User: The target is an immunoglobulin V-set domain-containing protein from Catarrhini: MGPLSASLLIFWNSPTTAQVTIEAQPTKVSEGKDVLLLVHNLPKNIAGYIWYKGQIMDLQHYITAYTTDTEMILFGPAYSGRETVYSNASLLIQSVTKNDTGSYTIQIIKRGHRTEGVTGHYTLY

The starting binder is a nanobody: EVQLVESGGGLVQAGGSLRLSCAASGFTFSDNNFGWYRQAPGKQRVVVASILNSGKAQSPDSVKGRFTISRDNAKNTVYLQMNSLKPEDTAVYYCAKPYIDPLEDPHWGQGTQVTVSS

Predicted structure:
């Protein structure tokens, strides 16, 4: 399998033009506690955010999405019921389990340049 | 033209149940995902359930076990079964046909009022 599915290439033809940074609060989280993934260095003119479980940005790993104009939240196939995305792009994961460990990816969609993308990655232990 | 029409709202006592319906037309129903959203006075519209075209139903844990979304592809209808209703569930409930692409505008219904008395 390629690094990106054909259906995901429609959303971004430029895999990265910038990176954001992701900070976990708390930095170390115990099983059963909440963790907030904060996103720093957000660009201007954001149309929405898509959060994925893992490093592959495809529809099967999509957890949740946020659309800025309508403030609409969407749930994807990887949504567990315990994730909340906020308008500032942060992702709250409540009651963390061992299944929540691993990589997380945010894709940020900017207005006016559909092919331009901004990504960030984080590995939760 | 895409249309989503909600029905089934009304006044119900705390602890009661309601079933909301969303009749959809103007597009291929079985290819699409749907969500139920609610908006209380002075608050933002929030998602309470979604259902994928695969039939996978999802809700935030805060309403899980009380609210169940379902779909009937033969009738082009989405449902929200609400059980054990509480006064804080009082809101206008909206059916939506969202897109994962945030550059596309979603389609909303006009909403149906649910009022839960104590």
């Amino acid at each position: 399998m390629g690094p990106l599915s054909a259906s995901l290439l429609i959303f971004w033809n430029s895999p990265t033009t910038a990176q954001v940074t992701i900070e976990a609060q708390p930095t170390k989280v115990s099983e059963g506690k909440d963790v907030l993934l904060l996103v720093h260095n957000l660009p201007k003119n954001i149309a929405g955010y898509i959060w994925y479980k893992g490093q592959i940005m495809d529809l099967q790993h999509y957890i949740t999405a946020y659309t800025t104009d309508t403030e609409m939240i969407l749930f994807g196939p990887a949504y567990s019921g315990r994730e909340t995305v906020y308008s500032n792009a942060s992702l709250l994961i409540q009651s963390v389990t061992k299944n929540d460990t691993g990589s997380y990816t945010i894709q940020i969609i900017k207005r006016g340049h559909r092919t331009e993308g901004v990504t960030g990655h984080y590995t939760l232990y | 033209e895409v249309q989503l029409v909600e029905s089934g709202g009304g006044l119900v006592q705390a602890g009661g149940s309601l079933r909301l319906s969303c009749a959809a037309s103007g597009f291929t129903f079985s290819d699409n995902n749907f969500g139920w959203y609610r908006q209380a006075p002075g608050k933002q519209r929030v998602v309470v359930a979604s259902i994928l075209n695969s039939g996978k139903a999802q809700s935030p844990d805060s309403v899980k076990g009380r609210f169940t979304i379902s779909r009937d592809n033969a009738k082009n209808t989405v449902y929200l079964q609400m059980n054990s209703l509480k006064p804080e569930d009082t809101a206008v409930y909206y059916c939506a046909k969202p897109y994962i692409d945030p550059l596309e505008d979603p389609h909303w219904g006009q909403g149906t009022q649910v009022t839960v008395s104590s």

Where do they meet?

Model: The nanobody covers a face of target strands and loops. Its framework residues Y37, V47, P60 and W108 lie along target M72, I73 and F75. CDR2 meets the target from F75 to Y79, and CDR3 reaches across target L74 toward I50, Y62 and I109. Numbering is sequential along each chain, with no antibody scheme. These structures and all binding effects are computed, not measured, and may be mistaken.

User: What does D101W do to the binder?

Model: Predicted binding is much weaker than for the start, which remains the reference, meaning the best design so far. D101 in CDR3 rests against target F11, whereas the mutant cannot be placed reliably. The loop may not tolerate a bulky ring in place of a small acidic side chain.

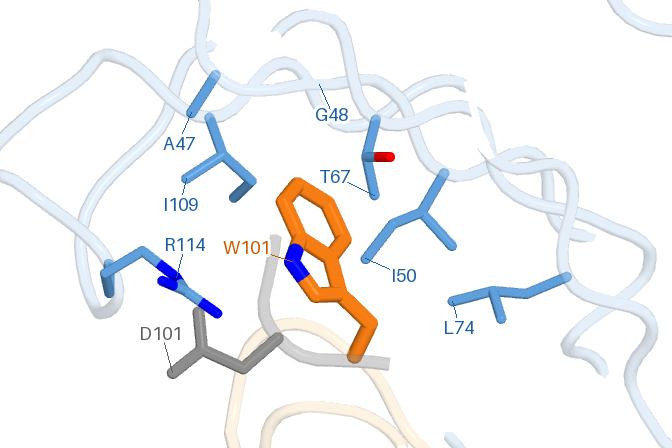
D101W near target I50, T67, L74 and I109, with the old side chain gray, the new one orange and target residues blue. Each close-up shows one of several predicted models, with close polar atoms joined by dashes; the text follows the consensus of the predictions, so the two can differ.

User: And I100L, next door?

Model: This mutant also has much weaker predicted binding. Binder I100 sits against target I50 and Y62, and with leucine no dependable binding arrangement emerges. Both side chains are hydrophobic and equal in size, so branching may matter in this version of CDR3.

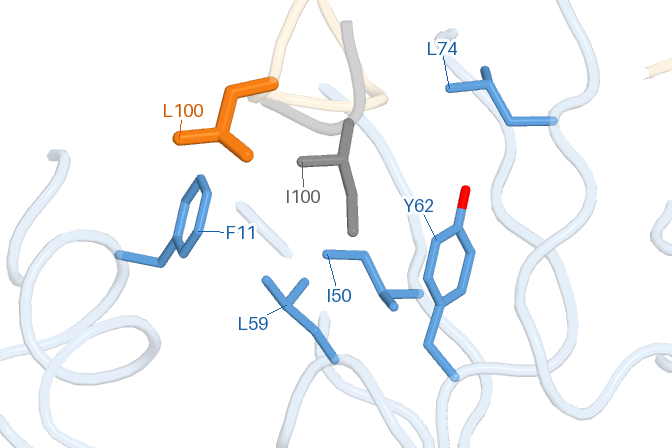
I100L laid onto the earlier design's pose, with target F11, I50, L59, Y62 and L74.

User: How does P98V fare?

Model: Predicted binding is stronger, and this mutant becomes the reference. In CDR3, P98 touches target M72 and L74, while valine keeps only L74. Further along, binder P102 trades target A47 and G48 for I50 and A65, and binder S50 eases away from target F75. Removing proline's backbone constraint plausibly lets the loop settle differently while keeping a small hydrophobic group at the interface.

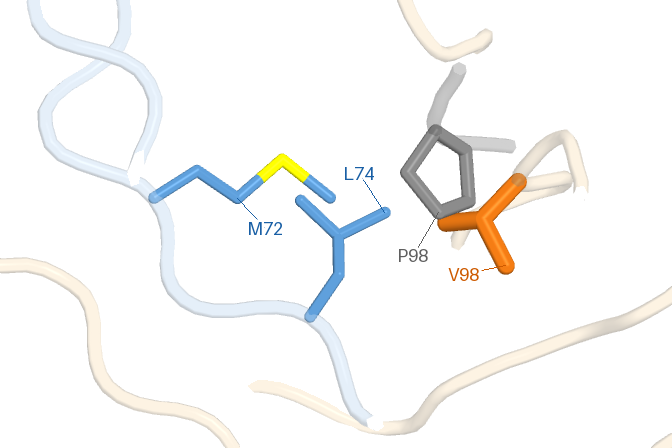
P98V beside target M72 and L74.

User: What about P106F on that background?

Model: It weakens predicted binding. P106 in CDR3 contacts target M72, and phenylalanine reaches both M72 and L74. Binder I100 also picks up target L4, but binder P102 loses target A65. The ring may disturb the rest of the loop more than its added contact is worth.

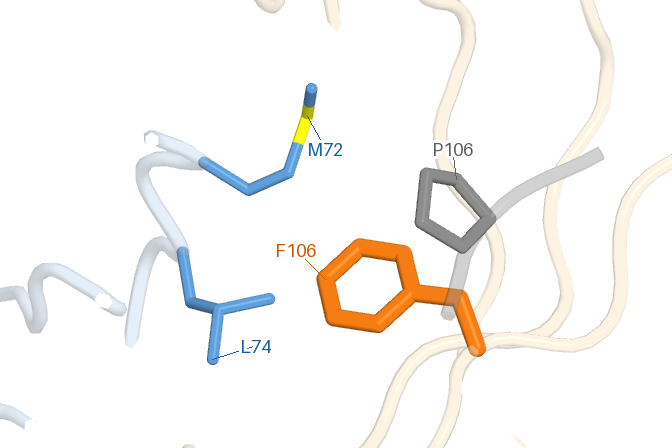
P106F with target M72 and L74.

User: What happens with D101G?

Model: Binding is predicted to be far weaker. In the current reference, binder D101 forms a salt bridge with target R114, and the glycine mutant has no trustworthy placement. Losing the charge and loosening the CDR3 backbone could both contribute.

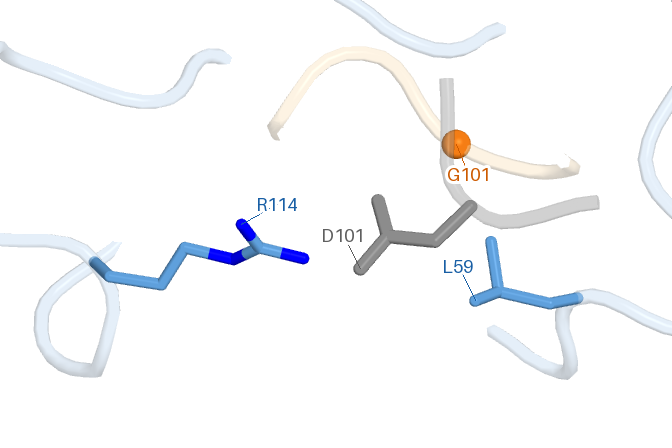
D101G laid onto the earlier design's pose, near target L59 and R114.

User: And P102W?

Model: Much weaker predicted binding follows. This CDR3 proline nestles among target I50, Y62, A65 and L74. Tryptophan keeps I50 but otherwise meets target G48, T67 and I109, while binder L103 loses its contact with I109. The patch is largely hydrophobic, yet it seems to suit a compact ring better than a large one that displaces its neighbor.

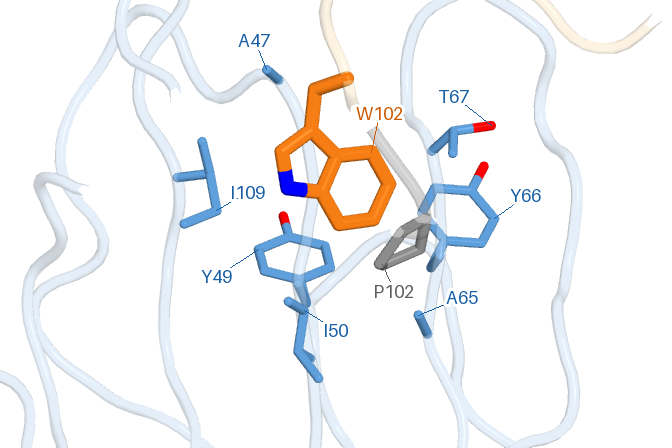
P102W, with the old binder laid onto the new pose, among target residues including I50, A65, T67 and I109.

User: Moving to CDR2, what does Q58I do?

Model: Predicted binding is weaker. Binder Q58 lies against target F75 and Y79 and hydrogen-bonds to the backbone of target G76. Isoleucine retains both aromatic contacts but cannot form that bond. This mutant alone cannot tell us whether the cost comes from the missing bond or from isoleucine's shape, which branches close to the backbone.

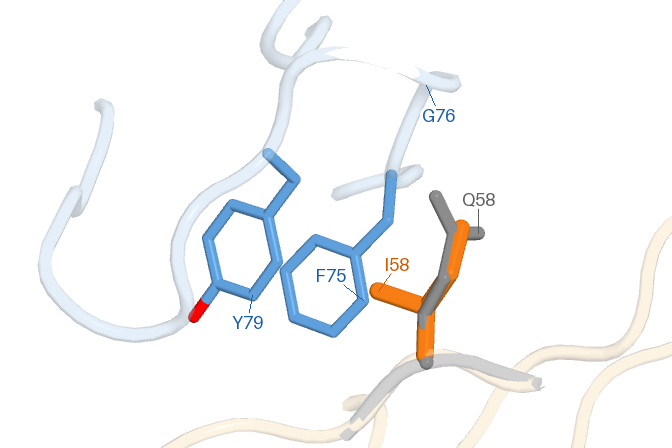
Q58I, with the old binder laid onto the new pose, beside target F75, G76 and Y79.

User: How about S50L?

Model: The prediction is for far weaker binding. S50 in CDR2 only grazes target F75, and with leucine the binder's position becomes uncertain. A nearby aromatic ring can look like an invitation to add a hydrophobic group, but there may be room here only for a small residue.

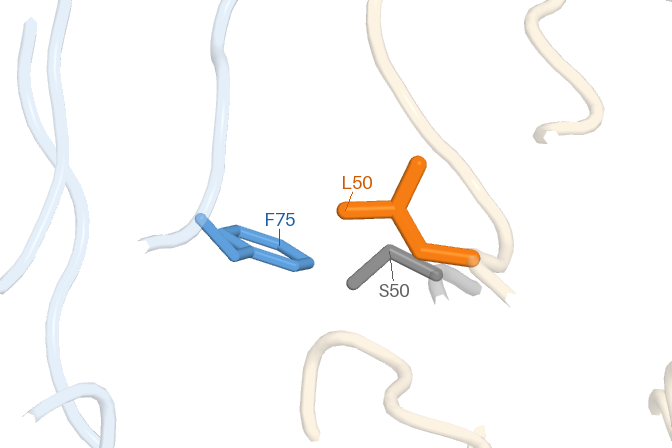
S50L next to target F75.

User: What is the effect of Y99L?

Model: It makes predicted binding weaker. Y99 in CDR3 just brushes target L74, and leucine has no consistent target partner. So slight a contact does not explain the result, though the aromatic ring might help support the loop.

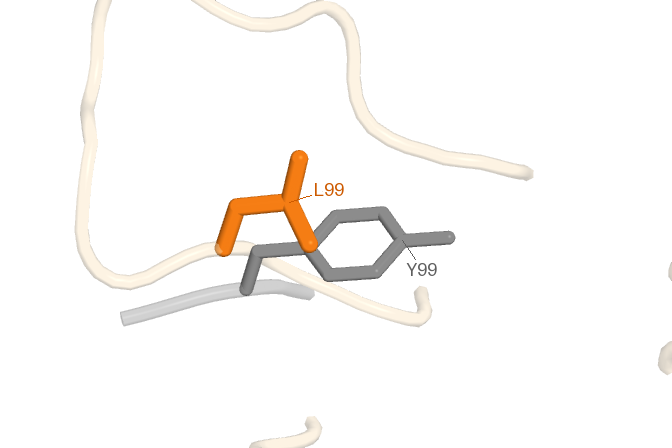
Y99L, with no target residue close enough to be drawn.

User: And Q58L?

Model: Predicted binding is stronger, so the reference now carries P98V/Q58L. Leucine keeps the contact with target F75 while giving up target Y79 and the hydrogen bond to G76. That bond is evidently dispensable. Since isoleucine also lacks it and fares worse, shape is the likely distinction: leucine branches farther from the backbone and may fit against F75 more comfortably.

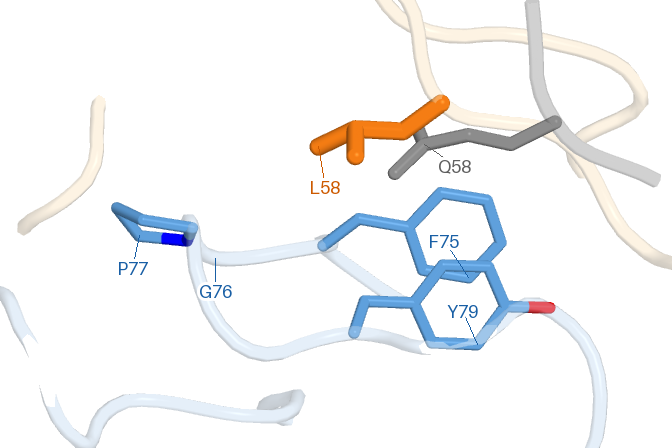
Q58L with target F75, G76, P77 and Y79.

User: What does I100E do?

Model: Predicted binding is essentially unchanged, and the reference stays. Binder I100 now touches target L4, L8 and Y62, with a hydrogen bond from its backbone to Y62. Glutamate contacts target L59 instead. Meanwhile binder S50 gains target F75, binder P102 gains target Y62 and L74, and binder L103 loses target F11. These gains and losses may roughly cancel.

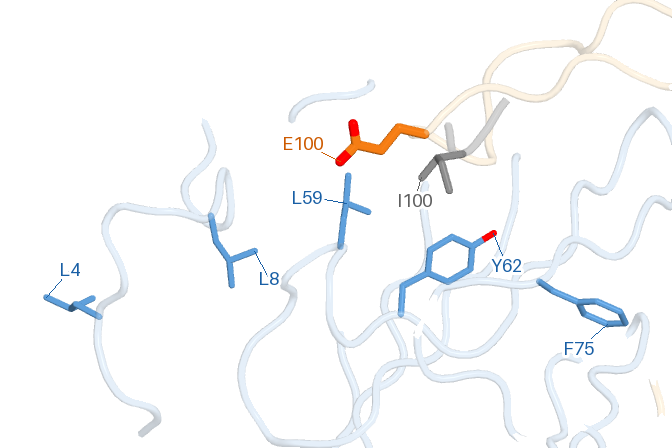
I100E among target L4, L8, L59, Y62 and F75.

User: How does S59N compare?

Model: It comes out weaker in predicted binding. S59 in CDR2 skims target F75, Y79 and G81, and asparagine stays in light contact with just the last two. Binder L103 also loses target F11. These small shifts offer no clear explanation.

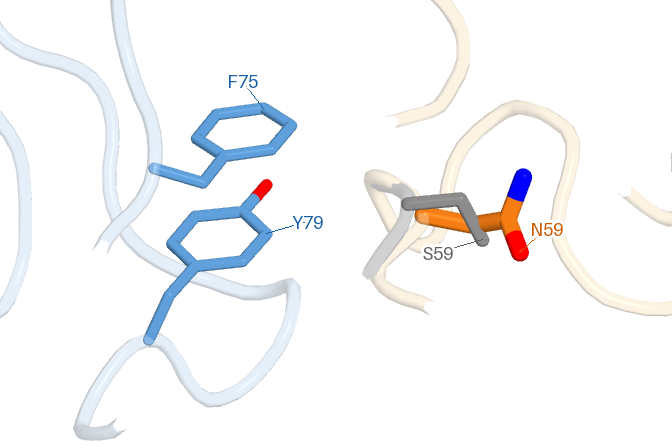
S59N near target F75 and Y79.

User: What about I100L on the current reference?

Model: This time predicted binding is stronger, making P98V/Q58L/I100L the reference. Leucine preserves both the contact with target Y62 and the backbone hydrogen bond to it, while letting go of target L4 and L8. Binder S50 also closes in on target F75.

The same mutation is strongly unfavorable in the starting design, so its effect depends on its surroundings. Nearby P98V may reshape CDR3 to accommodate leucine, but the backgrounds also differ by Q58L, and no mutant separates the two influences.

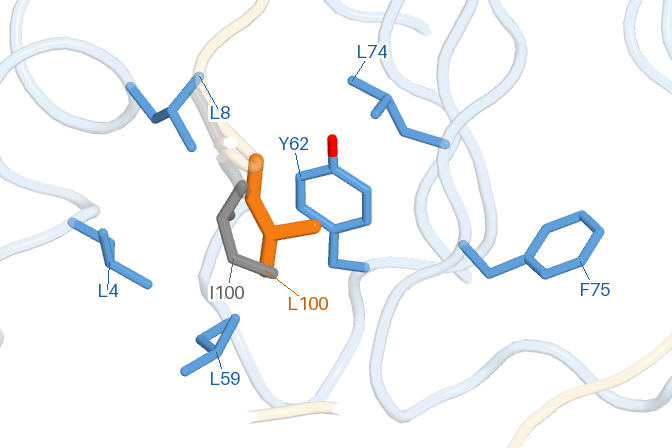
I100L with target L4, L8, L59, Y62, L74 and F75.

User: What happens with Y99F?

Model: Predicted binding stays about level, so the reference keeps tyrosine. Binder Y99 has only a glancing contact with target L74, while phenylalanine meets target P3. Taken with Y99L, this suggests that the aromatic ring matters more than its hydroxyl group.

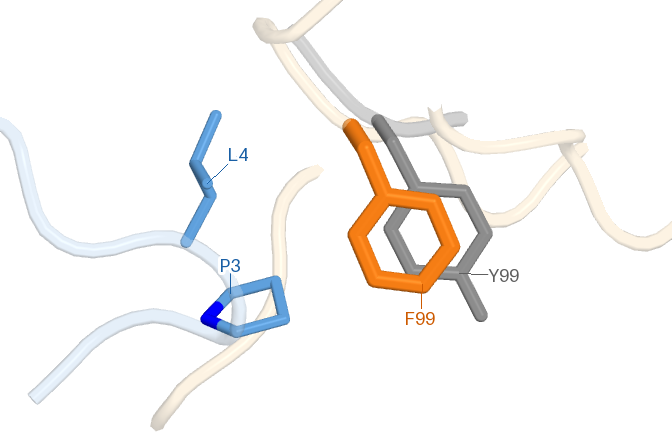
Y99F beside target P3 and L4.

User: And P106Y?

Model: Weaker binding is predicted. Binder P106 contacts target T70 and M72. Tyrosine contacts M72 and L74, and binder V98 loses its own hold on target L74. As with phenylalanine here, a large ring reaches L74 while another CDR3 contact disappears, which suggests that proline's compactness or rigidity suits this position.

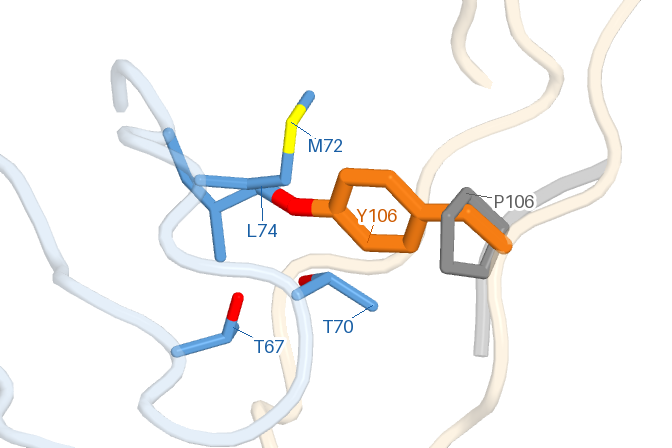
P106Y with target T67, T70, M72 and L74.

User: Which design ranks highest overall?

Model: P98V/Q58L/I100L, which has much stronger predicted binding than the start and a confidently modelled interface. Its sequence is: EVQLVESGGGLVQAGGSLRLSCAASGFTFSDNNFGWYRQAPGKQRVVVASILNSGKALSPDSVKGRFTISRDNAKNTVYLQMNSLKPEDTAVYYCAKVYLDPLEDPHWGQGTQVTVSS

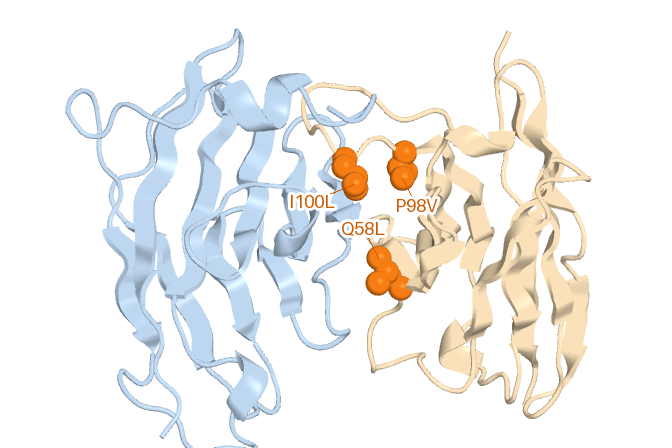
The whole final complex, with the target pale blue, the binder pale orange and the side chains changed by P98V/Q58L/I100L as orange spheres.

User: So what does this target want from a binder?

Model: The predictions favor closely fitted, mostly hydrophobic coverage of the target strand from M72 to F75. Binder Y37, P106 and W108 cover target M72, binder V98 meets target L74, and binder V47, S50, L58 and P60 surround target F75. On either side, binder L52 rests on target P77, while binder L100, P102 and L103 cover the patch formed by target Y62, I50, T67 and I109.

Hydrogen bonds complete the modelled interface. Binder Y37, K56 and D61 engage the target backbone at I73, P77 and G81, respectively. Binder Q44 bonds to target E71, and the backbone of binder L100 to target Y62.

In the binder, the predictions favor valine over proline at 98, and leucine over glutamine or isoleucine at 58. Leucine is preferred at 100 with those two in place, but not in the starting design. They also favor keeping serine at 50 and 59, an aromatic ring at 99, aspartate at 101 and proline at 102 and 106. They argue against large aromatics at 101, 102 and 106, glycine at 101, asparagine at 59 and leucine at 50 or 99. On this surface, side-chain shape and loop context appear to count for more than added bulk.